# Tuning a nanobody against a DUF1398 family protein

The nanobody in this study covered a stretch of beta strands and neighbouring loops on its target, a DUF1398 family protein. The strands offered aromatic and aliphatic side chains interspersed with charged ones, while the loops were mostly polar. All structures and binding outcomes here were computed, and none was tested by experiment.

The target sequence: MEFNEMIHGLFQQVRSKSNFFRFLTDLKHNNVSYYIYFVATGNVKIVTKADTYISMKSHRGLIKINAHASSGLAQIAAKRHFTGITEFDQYCQELARAGVFKWVVDIEDETRHYWSKDNTLLHTENFIKPT

The starting nanobody: QVQLQESGGGLVQPGGSLRLSCAASGRLPSTYSMSWFRQAPGKEREFVAVAEWGGDETFYADSVQGRFTVSRDDAKNTVYLQMNSLKPEDTAVYYCAITLILRGGRFKTYWGQGTQVTVSS

Structure prediction before any mutation:
Amino acid sequence: MEFNEMIHGLFQQVRSKSNFFRFLTDLKHNNVSYYIYFVATGNVKIVTKADTYISMKSHRGLIKINAHASSGLAQIAAKRHFTGITEFDQYCQELARAGVFKWVVDIEDETRHYWSKDNTLLHTENFIKPT
Amino acid sequence: QVQLQESGGGLVQPGGSLRLSCAASGRLPSTYSMSWFRQAPGKEREFVAVAEWGGDETFYADSVQGRFTVSRDDAKNTVYLQMNSLKPEDTAVYYCAITLILRGGRFKTYWGQGTQVTVSS
């Protein structure tokens, strides 16, 4: 199986019904360093430890990113989503209103960082591991 | 170490066009974003445009949307800003920037020295 096809498969599995930490483990085993989710397009860029990348194009509709970025709104959007109040589509809409251009998931550190268009860090979170 | 060199600024009449270039030299990974900022006298530096690697993720400030086009030539490590339909309010020093994403969610931004764009009637 080609490397690109394997990585696409891992991202499809997490969408259907995921154990998120198994997904992170599989990415780590496949030499993935981090990935970037672009809020406006839904596109993902996956970057390896060898400094190569894969682009995954989305068919999702475009979302306009608010020109004014707000760390407080980004934090609220993330908290609402990860405590179960919002589904993924609403999470993206709330992040867009907060001025979040992209978020970066670091596989080794198990962190998510939210960035504005001008590369201001708006919010950082660590993943909570299940027991 | 990364070094950035802007060029292409100048004096232009309202409605005119300019094309800015920014060439990066030094050791770069294959994955970095290139962006343009500007600063008018007495104002804060503001975002203008960003081009992510691969060329398919571009974004613009609302004030320049539809008039400015950012592009990049990754073989030359060069970003361009095509500025059309220029207005006096576009007068500023234009800076290019390269942003690397580091481990732990940190980033490193390298700035050019800036190039002056003056739009006067």

In the starting model, the binder's CDR1 loop sat near target Asp51 and Tyr53, CDR2 lay across target Phe38, Lys45 and Phe101, and CDR3 reached target Asp106 and Trp115. Each round changed the best design so far, called the baseline.

## Round 1: Gly104Asn

With Gly104Asn in CDR3, predicted binding stayed about level. The glycine's backbone had formed hydrogen bonds with target Asp106, Asp109 and His113, whereas asparagine kept only the bond to Asp106. The others apparently contributed little, or their loss was offset. The starting design remained the baseline.

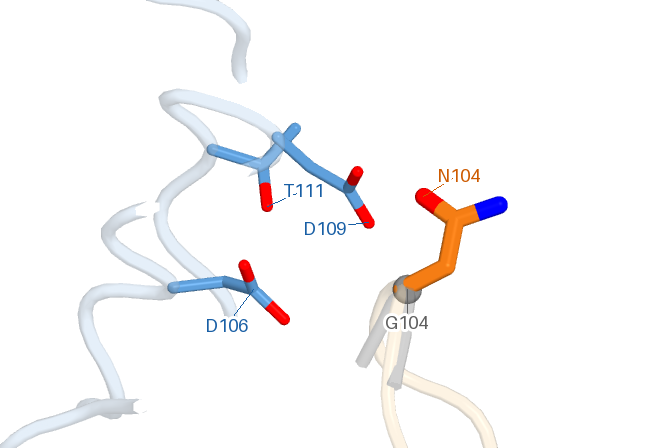
Gly104Asn beside target Asp106, Asp109 and Thr111, with the old residue in gray, the new one in orange and the target's residues in blue. Only one of the repeated predictions is pictured each time, with dashes for its possible hydrogen bonds; a bond that most other predictions lack is treated as absent in the text.

## Round 2: Trp53Gly and Phe107Leu

Following Trp53Gly in CDR2 and Phe107Leu in CDR3, the binder was predicted to hold the target more tightly. The tryptophan had rested against target Ile36, Lys45 and Tyr53. Glycine gave up that packing but kept a backbone hydrogen bond to Lys45. Leucine preserved the phenylalanine's contact with target Trp115 and also reached Asn119.

Elsewhere, binder Ile101 gained contact with target Tyr34 and Ile36, and binder Ser30 with target Asp51, although binder Arg103 lost its salt bridge to target Asp109. Removing bulk may have let the loops settle differently, but neither change could be credited alone. Both were carried forward.

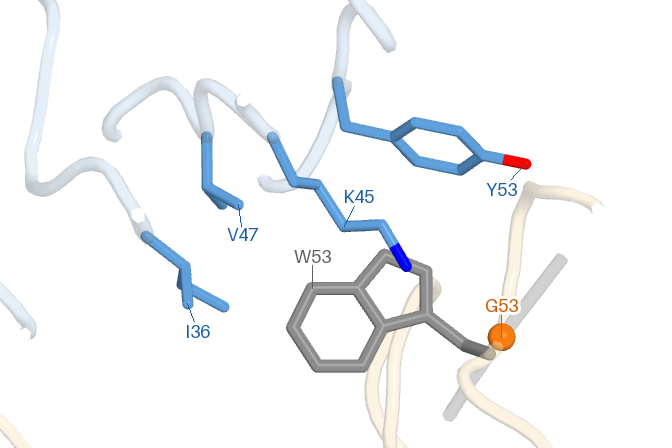
Trp53Gly with target Ile36, Lys45, Val47 and Tyr53.

## Round 3: Ser30Tyr and Phe59Tyr

Predicted affinity with Ser30Tyr in CDR1 and Phe59Tyr in CDR2 showed a steep decline from the baseline. The serine had nestled against target Asp51, hydrogen bonding through both its backbone and its hydroxyl. Tyrosine lost all of this and retained only the packing against target Tyr53.

At binder position 59, the ring stayed on target Phe101 but traded Ala40 and Thr41 for Ile65 and Lys117. Losing the hold on Asp51 was a plausible cause of the decline, though this round could not separate the changes. The pair was dropped.

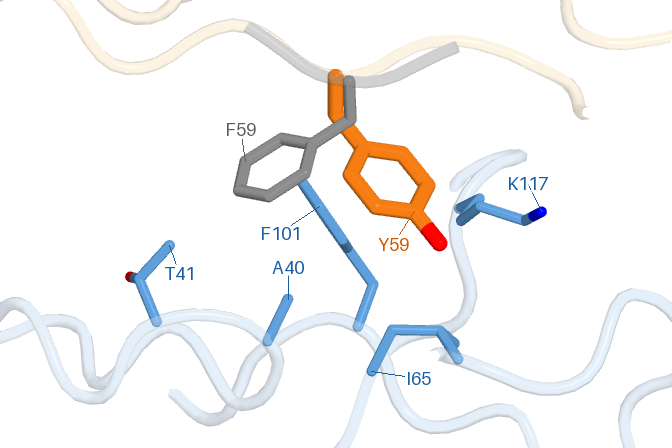
Phe59Tyr among target Ala40, Thr41, Ile65, Phe101 and Lys117.

## Round 4: Gly55Pro and Arg103Asn

Gly55Pro in CDR2 and Arg103Asn in CDR3 left modelled binding about where it was. The glycine had no stable partner, and proline only grazed target Ser55 and Lys57. At binder position 103, arginine and asparagine alike just brushed target Asp106. Neither site seemed engaged enough to matter much, and the baseline stood.

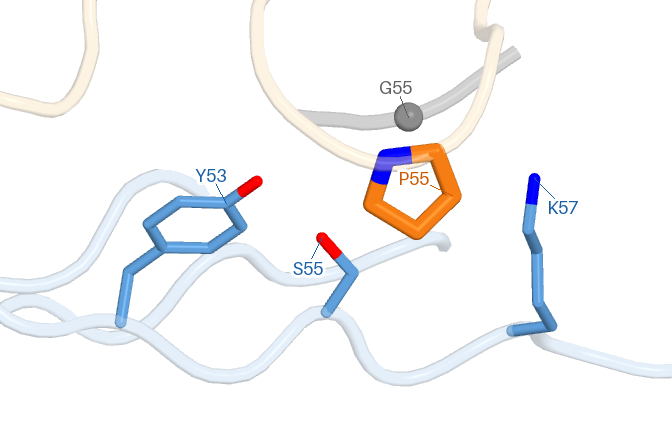
Gly55Pro near target Tyr53, Ser55 and Lys57.

## Round 5: Pro29Ile and Thr109Tyr

After Pro29Ile in CDR1 and Thr109Tyr in CDR3, the nanobody was expected to bind far less tightly. The proline had made only glancing contact with target Asp51, as had the threonine with target Asn119. The variant could not be placed reliably on the target, so there were no new contacts to interpret. Proline restricts the backbone and may have shaped CDR1, but the bulky tyrosine could also have interfered. Neither change was kept.

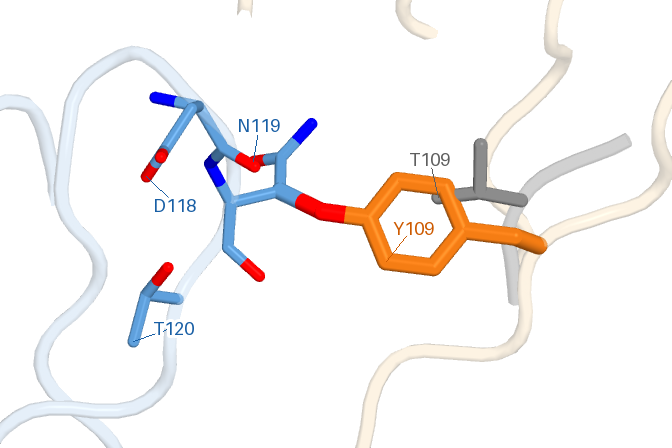
Thr109Tyr with target Asp118, Asn119 and Thr120.

## Round 6: Ser33Asp and Asp56Thr

For Ser33Asp in CDR1 with Asp56Thr in CDR2, computed affinity fell below the baseline. The new Asp33 formed a salt bridge with target Lys102, but binder Glu52 lost its own bridge to that lysine. Thr56 gave up the aspartate's bridge to target Lys57, and binder Glu57 lost a hydrogen bond to target Thr41 and packing against Asn43.

The added charge may simply have competed for a lysine that already had a partner. Both changes were discarded.

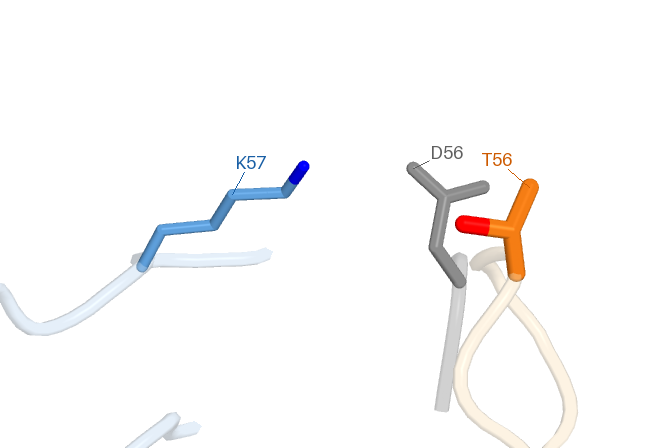
Asp56Thr next to target Lys57.

## Round 7: Ser30Phe

Predicted binding went down with Ser30Phe. Like the earlier tyrosine at this CDR1 site, phenylalanine leaned on target Tyr53 and lost the hydrogen bonds and packing with target Asp51. Binder Ile101 also slipped off target Val104. Made alone, this change showed that an aromatic ring here was costly in the model, probably because it disengaged the loop from Asp51. Serine stayed.

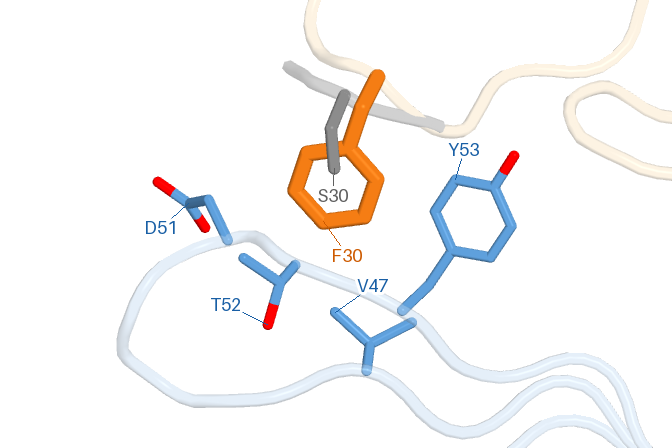
Ser30Phe with target Val47, Asp51, Thr52 and Tyr53.

## Round 8: Thr31Val

Following Thr31Val in CDR1, the modelled binder gripped the target more tightly. Threonine had hydrogen bonded to target Lys45 while lying against that residue and Tyr53. Valine, similar in shape but with a methyl in place of the hydroxyl, lost the bond, kept the packing and added target Val47.

This largely hydrophobic patch seemed to prefer a nonpolar partner, perhaps because burying a hydroxyl cost more than its hydrogen bond repaid. Val31 joined the baseline.

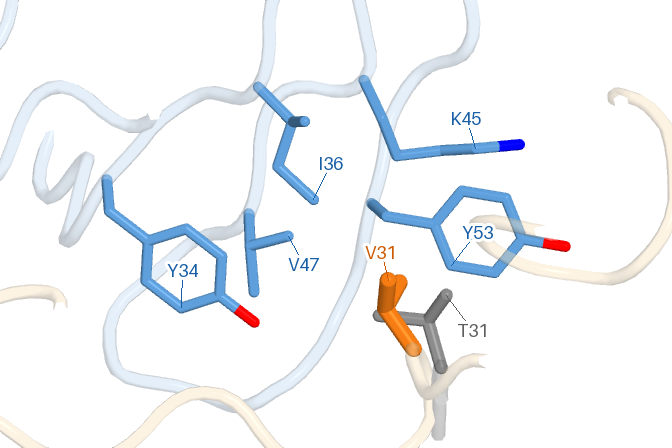
Thr31Val among target Tyr34, Ile36, Lys45, Val47 and Tyr53.

## Round 9: Pro29Arg

With Pro29Arg, computed binding dropped sharply. The proline had only skimmed target Asp51, and although arginine could in principle pair with that acid, the variant had no dependable placement. Such light contact did not explain so large a loss, which suggested that proline mattered for the shape of CDR1. It was retained.

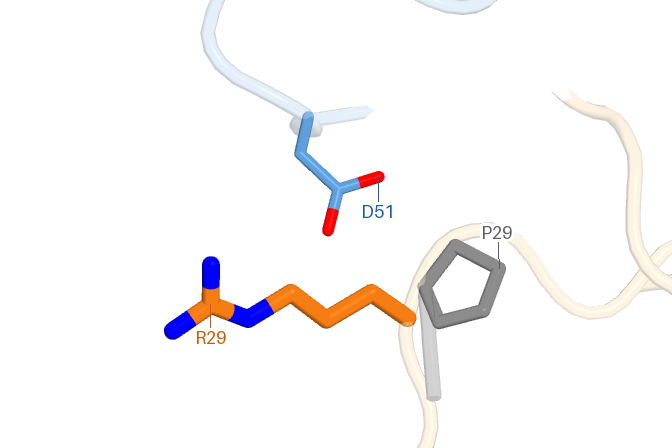
Pro29Arg near target Asp51, with the variant overlaid on the earlier design's pose.

## Round 10: Pro29Lys and Gly104Tyr

Pro29Lys in CDR1 and Gly104Tyr in CDR3 sent predicted binding far down. In the baseline, the proline lay at the edge of target Asp51 and the glycine's backbone bonded to target Asp106. Again, no trustworthy arrangement of the complex emerged. Every replacement of Pro29 had now ended this way, making it the likelier cause, though Tyr104 may have contributed. The baseline was unchanged.

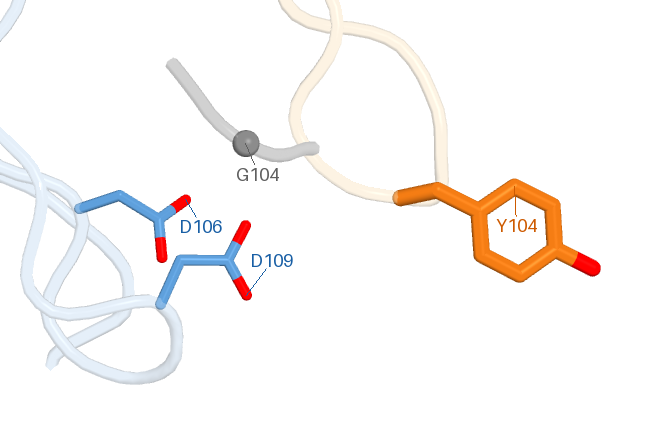
Gly104Tyr near target Asp106 and Asp109, with the variant overlaid on the earlier design's pose.

## Round 11: Gly53Thr and Phe59Tyr

After Gly53Thr and Phe59Tyr, both in CDR2, the nanobody was predicted to bind more tightly. Gly53 had by now only a faint contact with target Lys45. Threonine restored the backbone hydrogen bond there and leaned against target Tyr53. Binder Tyr59 kept target Phe101, exchanged Ala40 for Ile65 and Lys117, and hydrogen bonded to the backbone of Ile65, a natural role for its added hydroxyl. Nearby, binder Asp56 lost a salt bridge to target Lys45 but settled against Lys57.

Both changes entered the baseline, with the credit unresolved between them. Since Phe59Tyr had also appeared in round 3, this result pointed further toward Ser30Tyr as the liability there.

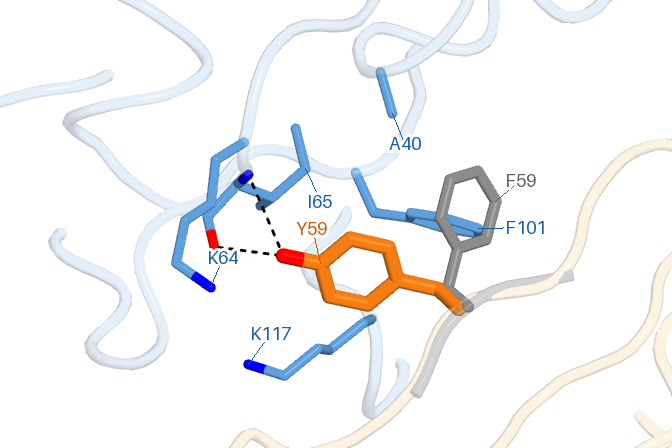
Phe59Tyr with target Ala40, Lys64, Ile65, Phe101 and Lys117.

## Round 12: Thr53Ile and Arg103Ser

Modelled affinity declined from the baseline with Thr53Ile in CDR2 and Arg103Ser in CDR3. Isoleucine lost the threonine's contacts with target Lys45 and Tyr53. Arg103, which in this baseline formed salt bridges with target Asp106 and Asp109, gave way to a serine that hardly reached Asp106.

New backbone hydrogen bonds from binder Gly104 and Gly105 to target Asp106 evidently did not compensate. Replacing the arginine had been tolerated in round 4, hinting that isoleucine was responsible, but the arginine was less engaged then. Neither change was adopted.

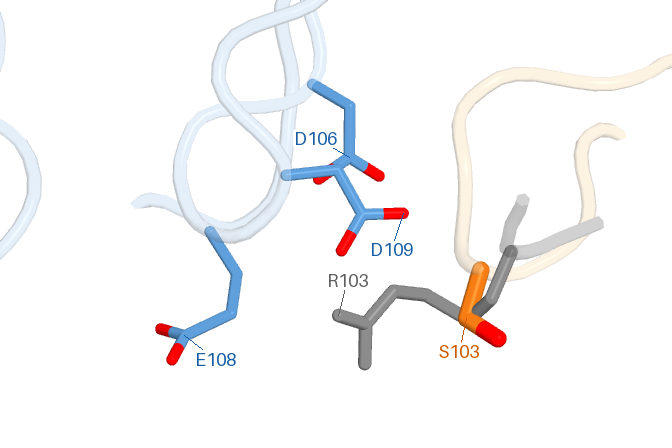
Arg103Ser beside target Asp106, Glu108 and Asp109.

## Round 13: Ser30Ala and Asp56Ser

Predicted binding held roughly steady with Ser30Ala in CDR1 and Asp56Ser in CDR2. Alanine lost the hydroxyl's bonds to target Asp51 but kept the backbone hydrogen bond and packing, suggesting that the hydroxyl was dispensable. Ser56 lost the salt bridge and packing with target Lys57 and merely brushed Asn43, so that bridge also looked optional. The baseline stayed as it was.

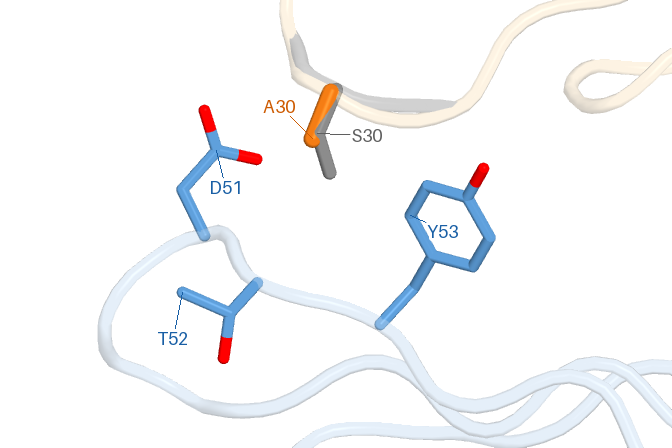
Ser30Ala with target Asp51, Thr52 and Tyr53.

## Round 14: Ser30Arg and Glu57Gln

Following Ser30Arg in CDR1 and Glu57Gln in CDR2, the design was expected to bind about as tightly as the baseline. Arginine kept the backbone bond and packing with target Asp51 and also reached Tyr53. Size alone therefore seemed not to be the problem at position 30, where a flexible chain could apparently fit better than a rigid ring.

Binder Gln57 stayed against target Phe38 and Thr41, but hydrogen bonded to the backbone of Ala40 instead of to Thr41 and Asn43. Neither change was carried forward.

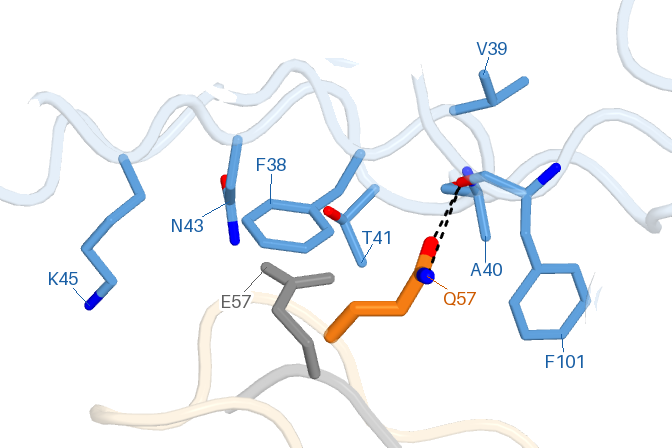
Glu57Gln among target residues including Phe38, Ala40, Thr41 and Asn43.

## Round 15: Arg106Leu

Computed affinity with Arg106Leu in CDR3 showed no real departure from the baseline. The arginine had no lasting target contact, whereas leucine lay against target His113 and Trp115. Binder Gly104 gained backbone bonds to target Asp106 and His113, while binder Arg103 lost its salt bridges to target Asp106 and Asp109. Gains and losses may have cancelled, and the change was set aside.

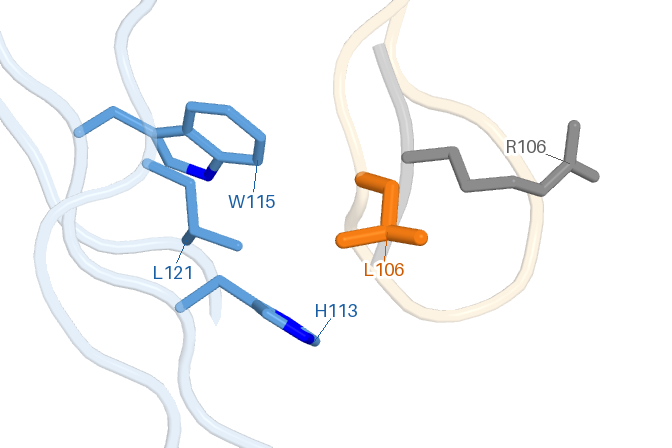
Arg106Leu beside target His113, Trp115 and Leu121.

## The best design and what this target wants

The best design came from round 11 and carried Thr31Val, Trp53Thr, Phe59Tyr and Phe107Leu. It was predicted to bind far better than the start, with a confidently modelled interface.

Its sequence: QVQLQESGGGLVQPGGSLRLSCAASGRLPSVYSMSWFRQAPGKEREFVAVAETGGDETYYADSVQGRFTVSRDDAKNTVYLQMNSLKPEDTAVYYCAITLILRGGRLKTYWGQGTQVTVSS

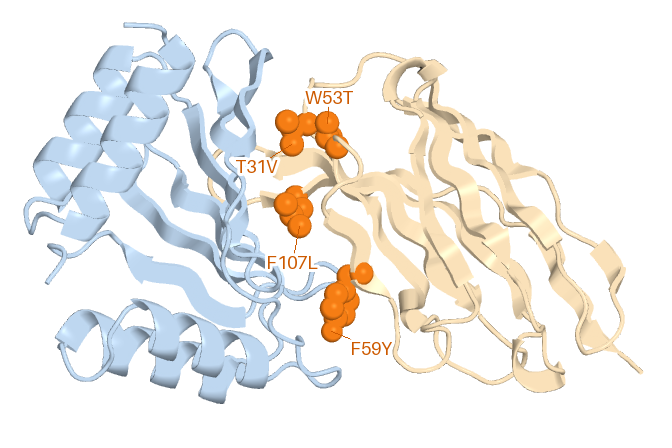
The whole final complex, with the target in pale blue, the binder in pale orange and the side chains that differ from the start as orange spheres.

The predictions favored moderately sized nonpolar side chains over the target's strands: binder Val31 on target Val47 and Tyr53, binder Ile101 on target Tyr34, Ile36 and Val104, and binder Leu107 on target Trp115. In CDR2 they favored a compact residue at position 53 with its backbone bonded to target Lys45, and a tyrosine at 59 spanning target Ile65, Phe101 and Lys117. Among the retained changes, only Thr31Val was tested alone.

Around that core, the favored designs kept binder Pro29, a residue at 30 that preserved the backbone bond to target Asp51, and binder Glu52 paired with target Lys102. The predictions argued against replacing Pro29 or putting an aromatic ring at 30 and, less certainly, against an acid at 33 or isoleucine at 53.